Interviewer: What is the target, and what are the starting sequences?

Designer: It is a DUF6794 domain-containing protein from Bacteroidota, and DUF marks a domain of unknown function. The binder is a 65-residue minibinder. Structures and verdicts alike come from computation, not from measured binding, so whether any design really binds is unknown.

Interviewer: Here are both chains.
Target: MPSYFLSTALCLLLSFGAFTQTSAPTTPTQIEAAYAWRVKQEMLYGVYIPRDLGEAFVQLTRLSEASGREQFLRLSEQQAVTIPFFGLGRWISLNWGFYEGSRLTVYLNELGLHHPDDMTRFVLVMYHRYLNKKPLNPQPVIAGFSEMRRTAETEQKLRGQILHEEIRKREVPKAAGGE
Starting binder: MFRLLSFESMKKHLENPRRGMVEAILNKEEYEELRRRFKDKKIDFLKYDEAEDEGGDIYTARFAQ

Here is the predicted structure of the unmutated complex.
């Protein structure tokens, strides 16, 4: 097989084929190109992507009934970042592109948030303050999440080192059966 | 599509589900009513143990069609 000639023609065909089959990026260059595209989009998969917190609040209000918002706003701020995390929070992180990138994550990165879960918690607590008519005061909240992230990463490294020396037979936590 | 519903709207939704994901924040009595009435639905319930000064235990119900 003449490698140079076949490689040149195959690269052109593969580039065309890769363009038509690129559902998930796999190389660093493909990941960077997908990110560059995503952060420019007003819509992703039929979902409007807020540019900032103000637009995010409008969209979150559209996603809720007044009585459902009432239940949310009555939570404490600690409850607001934990209780709806796997429902409303998971919808936010998945549909607003917190893992792959979006124009909203560009905004959140500029505020100092980089982990998708911290972005999710930040949006939830800011919306909670907004509904309660409180000052947003975002910088101490961001600093608090960043500190908790740094501490958790340090503890994870230490725990991984302990597990390497090994206490086997940790029970897998039981799926919540509603105790 | 996602909607954050009240308990009463969640009941109505579960009686005639539409496409999308819905969530409701519940107290214990509301949780027990949904669990009992809609055993045929695949509802994800989570329990959050809260101190009494935080209003006691809170539940979430999530459902996707």
């Amino acid at each position: 097989m003449p490698s140079y000639f076949l490689s040149t023609a195959l690269c052109l065909l593969l580039s065309f084929g890769a363009f038509t089959q690129t559902s998930a990026p796999t190389t660093p260059t493909q990941i960077e190109a997908a990110y560059a595209w995503r952060v420019k989009q007003e819509m992703l998969y039929g979902v409007y992507i807020p540019r900032d917190l103000g637009e995010a609040f409008v969209q979150l209000t559209r996603l809720s009934e007044a009585s459902g918002r009432e239940q949310f706003l009555r939570l404490s701020e600690q409850q607001a970042v934990t209780i709806p995390f796997f429902g409303l929070g998971r919808w936010i992180s998945l549909n607003w592109g917190f893992y792959e990138g979006s124009r909203l994550t560009v905004y959140l990165n500029e505020l100092g948030l980089h982990h998708p879960d911290d972005m999710t918690r930040f949006v939830l607590v800011m919306y909670h303050r907004y509904l309660n008519k409180k000052p947003l005061n975002p910088q101490p909240v961001i600093a608090g999440f960043s500190e908790m992230r740094r501490t958790a990463e340090t503890e994870q490294k230490l725990r991984g080192q302990i597990l390497h020396e090994e206490i086997r037979k940790r029970e897998v936590p039981k799926a919540a059966g509603g105790e | 599509m996602f909607r954050l519903l009240s308990f009463e709207s969640m009941k109505k939704h579960l009686e005639n589900p539409r496409r999308g994901m819905v969530e409701a924040i519940l107290n214990k009595e509301e949780y027990e009513e949904l669990r009992r009435r809609f055993k045929d639905k695949k509802i994800d319930f989570l329990k959050y143990d809260e101190a009494e000064d935080e209003g006691g235990d809170i539940y979430t119900a999530r459902f996707a069609q």
Where is the site?

Designer: It spans target helices and the loops between them. Target L63, F72, L75, I83, F86, L88 and W91 offer apolar surface, G68 and G87 leave room, and E65, S67, Q71 and Q79 add polar partners. The binder answers mostly with strands. F2 and L4 lie on strand 1, E23 and I25 on strand 2, L46 and Y48 on strand 3, and I58, T60 and R62 on strand 4.

Interviewer: Start with strand 1. What does L4→I do?

Designer: The modelled interaction gets much weaker, so the starting design remains the running best. L4 pairs backbone to backbone with target L63 and E65 and rests against S64 and G68. The model can't place I4 reliably. Leucine and isoleucine match in size and polarity, so neither property explains the drop.

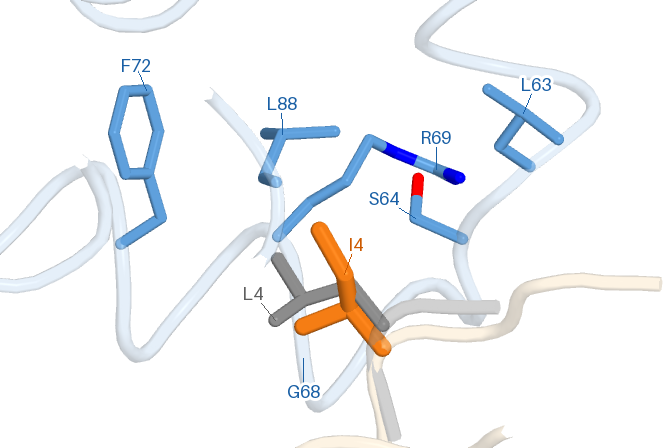
L4→I, with the old side chain in gray, the new one in orange and target L63, S64, G68, R69, F72 and L88 in blue. In every panel, a dashed line is a polar contact in that particular model; the description keeps to bonds found in a majority of the models.

Interviewer: Next is a triple variant: F2→D + Y48→M + E54→Y.

Designer: It deteriorates sharply and is set aside. F2 sits among target L63, G87, L88 and W91, Y48 contacts I83 and hydrogen-bonds to its backbone, and E54 only grazes Q79. None of the three new residues has a trustworthy position. A charged aspartate probably suits that apolar pocket badly, but the variant can't separate the three effects.

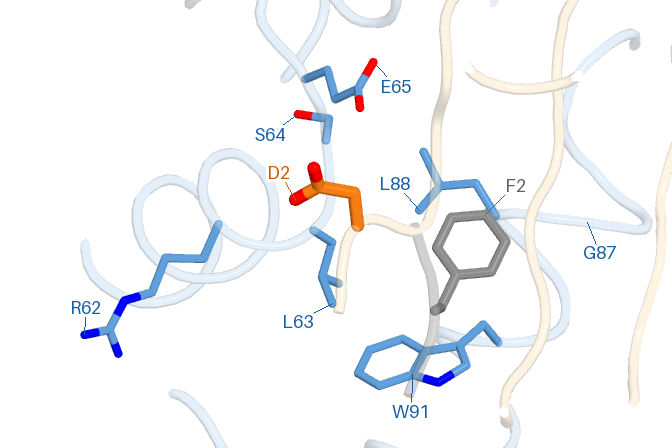
F2→D laid onto the earlier design's pose, near target R62, L63, S64, E65, G87, L88 and W91.

Interviewer: What about R62→E, on strand 4 of the binder?

Designer: The modelled interface deteriorates, though less drastically, and the substitution is not kept. Binder R62 lies against target F86 and G87, while E62 makes only faint contact with either. A likely reason is that a shorter, acidic side chain offers little to this apolar patch.

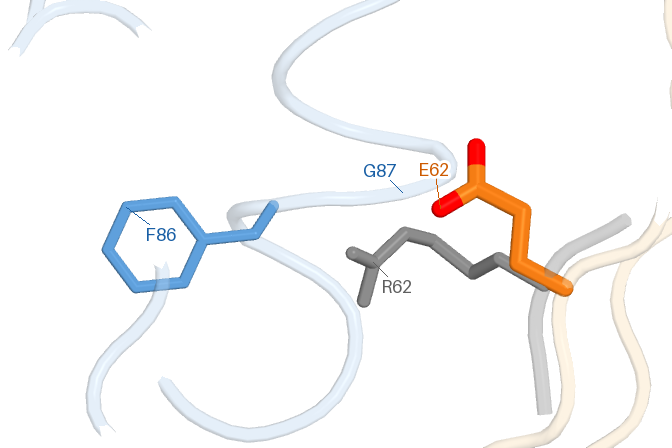
R62→E beside target F86 and G87.

Interviewer: And L4→F + E54→D + R62→Y?

Designer: Weaker again, by a plain margin, so the start still stands. F4 keeps the backbone pairing and the contacts with target S64 and G68, and even adds F72. D54 loses the slight touch on Q79, and Y62 keeps G87 but gives up F86. The losses may outweigh the gain, but which substitution is responsible stays open.

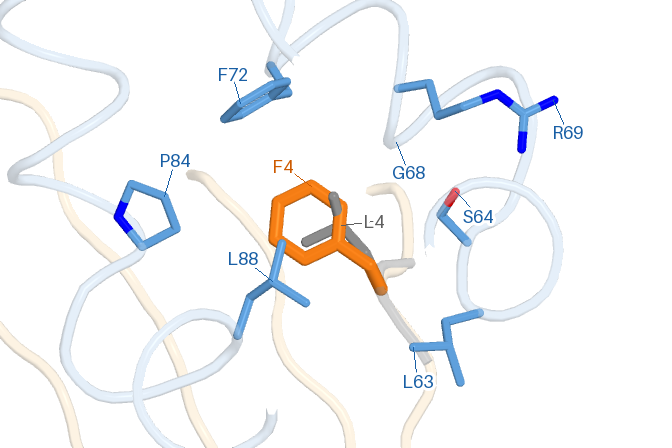
L4→F near target L63, S64, G68, R69, F72, P84 and L88.

Interviewer: F2→W swaps one aromatic for another. How does it fare?

Designer: The modelled interaction becomes much weaker, and F2 stays. W2 still meets target L63, L88 and W91 but no longer G87. Nearby, S6 gains a backbone hydrogen bond to E65 and loses its packing against S67. Tryptophan's extra bulk may fit poorly here.

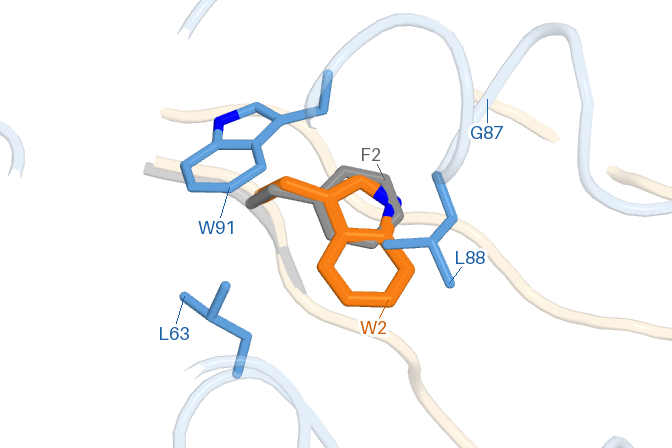
F2→W among target L63, G87, L88 and W91.

Interviewer: Now a loop residue, E54→K.

Designer: Essentially no change, so the running best is untouched. E54 merely brushes target Q79, and K54 makes no lasting contact at all. Even a reversed charge seems to matter little where the side chain hardly takes part.

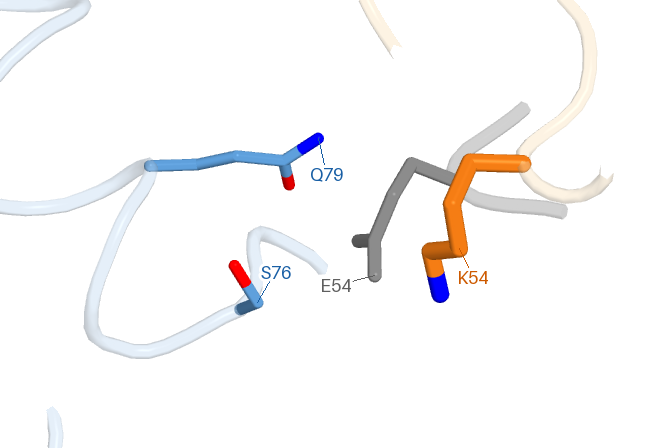
E54→K near target S76 and Q79.

Interviewer: S6→E, in the loop after strand 1?

Designer: The modelled interface gets far worse, and S6 is retained. The serine packs against target S67 and hydrogen-bonds to it, whereas E6 has no dependable placement. Glutamate is larger and carries the same charge as nearby target E65, and either could be the problem.

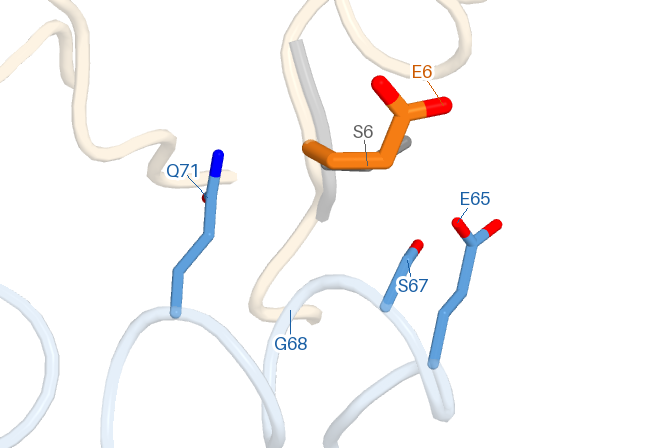
S6→E near target E65, S67, G68 and Q71.

Interviewer: L4→I comes back, this time with K47→L + I58→S.

Designer: Much weaker, and nothing carries forward. I58 packs on target I83, K47 touches nothing steadily, and all three replacements lack a reliable pose. L4→I alone already brings a large drop, so this variant says little about the other two.

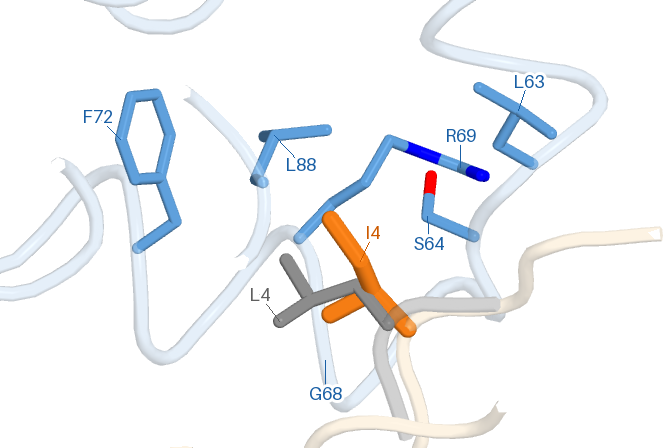
L4→I, as part of the triple variant, near target L63, S64, G68, R69, F72 and L88.

Interviewer: I25→M, on strand 2?

Designer: A large deterioration, so I25 stays. Yet M25 keeps every contact of the isoleucine, with target Q71, F72, L75 and I83, and adds a backbone hydrogen bond to Q71. The only listed loss is S6 packing against S67. These contacts don't account for so big a fall.

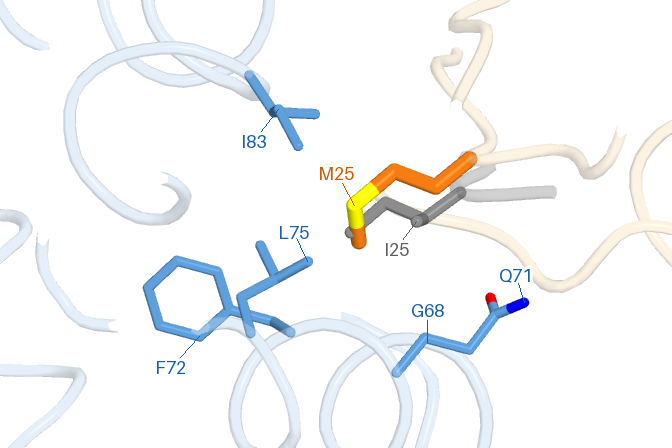
I25→M near target G68, Q71, F72, L75 and I83.

Interviewer: Then S6→Y + E23→I + I58→V.

Designer: The modelled interaction weakens greatly, and the start holds. E23 packs on target G87 and its side chain hydrogen-bonds to the backbone of L88, a bond isoleucine's side chain can't make. None of the new residues is placed with confidence, so the blame can't be divided.

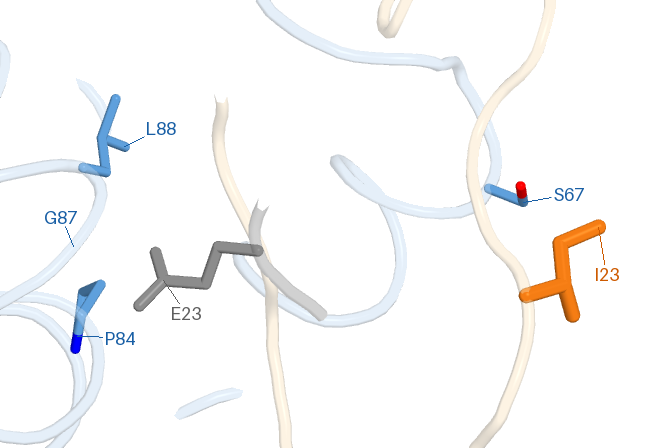
E23→I laid onto the earlier design's pose, near target S67, P84, G87 and L88.

Interviewer: H13→K + L46→E + R62→I?

Designer: This one improves the modelled interface, and all three substitutions enter the running best. K13, like H13, has no steady contact. E46 drops the leucine's packing on target F86, and I62 keeps G87 but not F86. Elsewhere, S6 gains a backbone hydrogen bond to E65 and M21 packs on G87. Those gains may help, but no single substitution can claim the credit.

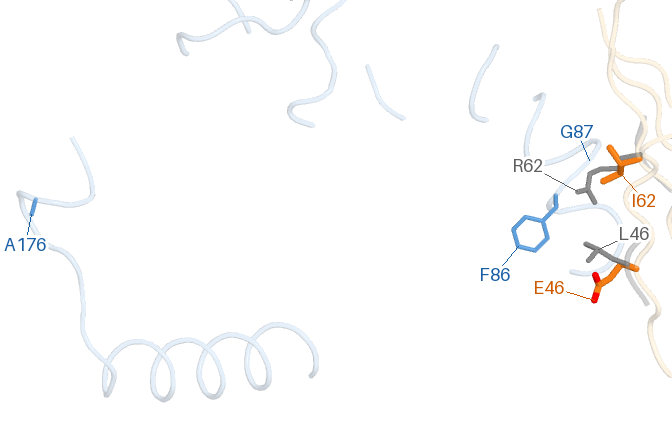
R62→I and L46→E near target F86, G87 and A176.

Interviewer: On that new background, L4→K.

Designer: Far weaker, so L4 remains. The leucine's backbone pairing with target L63 and E65, and its packing on S64 and G68, give way to a lysine the model can't settle. A positive charge is probably unwelcome here, though the failure of L4→I shows that polarity isn't the whole story.

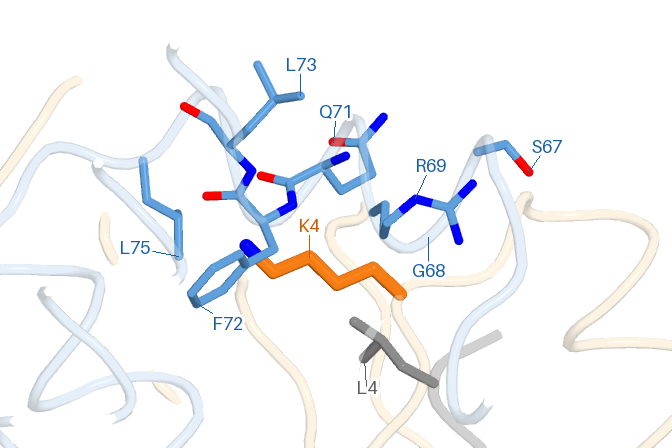
L4→K laid onto the earlier design's pose, near target S67, G68, R69, Q71, F72, L73 and L75.

Interviewer: R3→K, next door on strand 1?

Designer: The predicted interaction gets stronger, and K3 joins the running best. Binder R3 only skims target R62, L63 and S64. K3's side chain hydrogen-bonds to the backbone of target R62 and packs on L63 and S64. Both residues are positively charged, so the firmer contacts are the likelier reason.

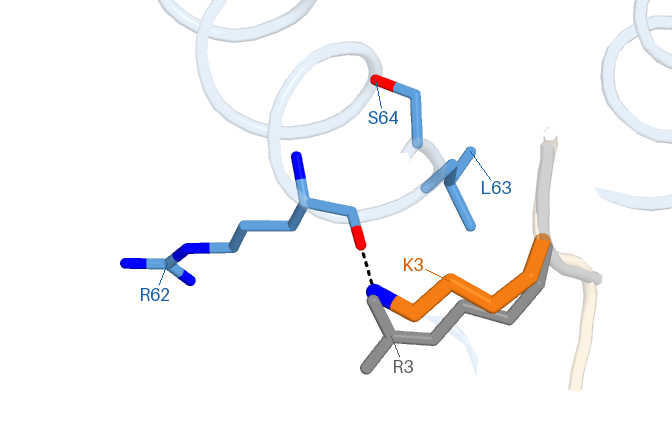
R3→K beside target R62, L63 and S64.

Interviewer: And E23→R?

Designer: The modelled interface deteriorates severely, and E23 is kept. Its packing on target G87 and its side-chain bond to the backbone of L88 have no reliable replacement. Arginine is larger and reverses the charge, which probably doesn't suit this spot.

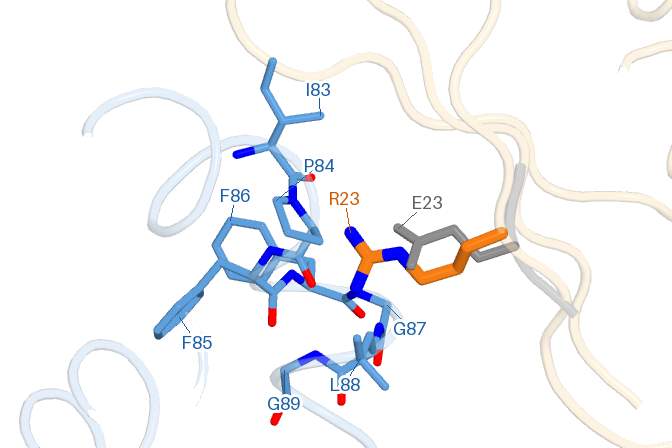
E23→R laid onto the earlier design's pose, near target I83, P84, F85, F86, G87, L88 and G89.

Interviewer: L4→G + E50→Y + I58→L?

Designer: Much weaker, with no change to the running best. L4 loses its whole side chain, E50 gives up a hydrogen bond and packing with target Q79, and I58 gives up its placed contact with I83. No new residue has a confident pose. Removing leucine's apolar bulk may hurt, but the three effects stay tangled.

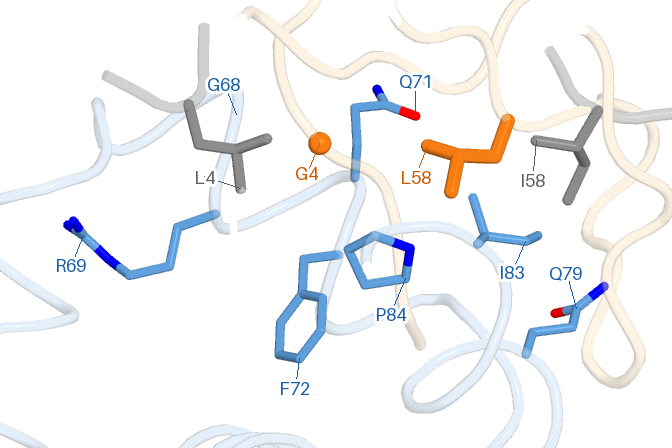
L4→G and I58→L laid onto the earlier design's pose, near target G68, R69, Q71, F72, Q79, I83 and P84.

Interviewer: S6→G?

Designer: Here the modelled interaction strengthens, and G6 is carried forward. S6 packs on target S67, while G6 makes backbone hydrogen bonds to both E65 and S67. I25 also picks up packing on L75. Glycine's small size may let the loop sit closer.

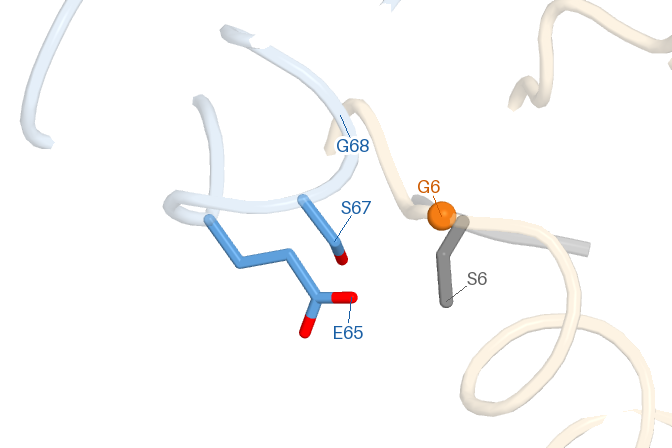
S6→G near target E65, S67 and G68.

Interviewer: Which design stands as the overall best?

Designer: The one holding R3→K, S6→G, H13→K, L46→E and R62→I. Its interface is modelled with confidence and predicted to be far stronger than the start's.
Final binder: MFKLLGFESMKKKLENPRRGMVEAILNKEEYEELRRRFKDKKIDFEKYDEAEDEGGDIYTAIFAQ

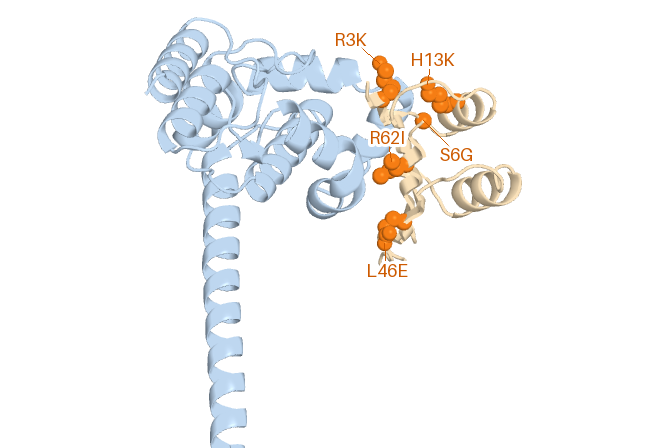
The whole final complex, with the target in pale blue, the binder in pale orange and the side chains that differ from the start as orange spheres.

Interviewer: So what does this target want from a binder?

Designer: The predictions favor a snug, apolar strand 1 with a small residue after it. Position 2 favors phenylalanine against target L63, G87, L88 and W91, since tryptophan alone is much weaker. Position 4 favors leucine, as isoleucine and lysine each fail alone. Position 3 favors lysine, reaching the backbone of target R62. Position 6 favors glycine over serine, and glutamate there is best avoided.

On strand 2, position 23 favors glutamate, bonded to the backbone of target L88, over arginine. Position 25 favors isoleucine over methionine, for reasons the contacts leave unclear.

Other lessons are softer. I58, Y48 and T60 all pack on target I83, but changes at 58 and 48 come only in company, and T60 is never varied. E50 partners Q79, and its one replacement is also part of a group. At position 62, glutamate alone is weaker, while isoleucine belongs to an improved trio with K13 and E46, so its own share is unknown. Position 54 seems free to vary, at least to lysine.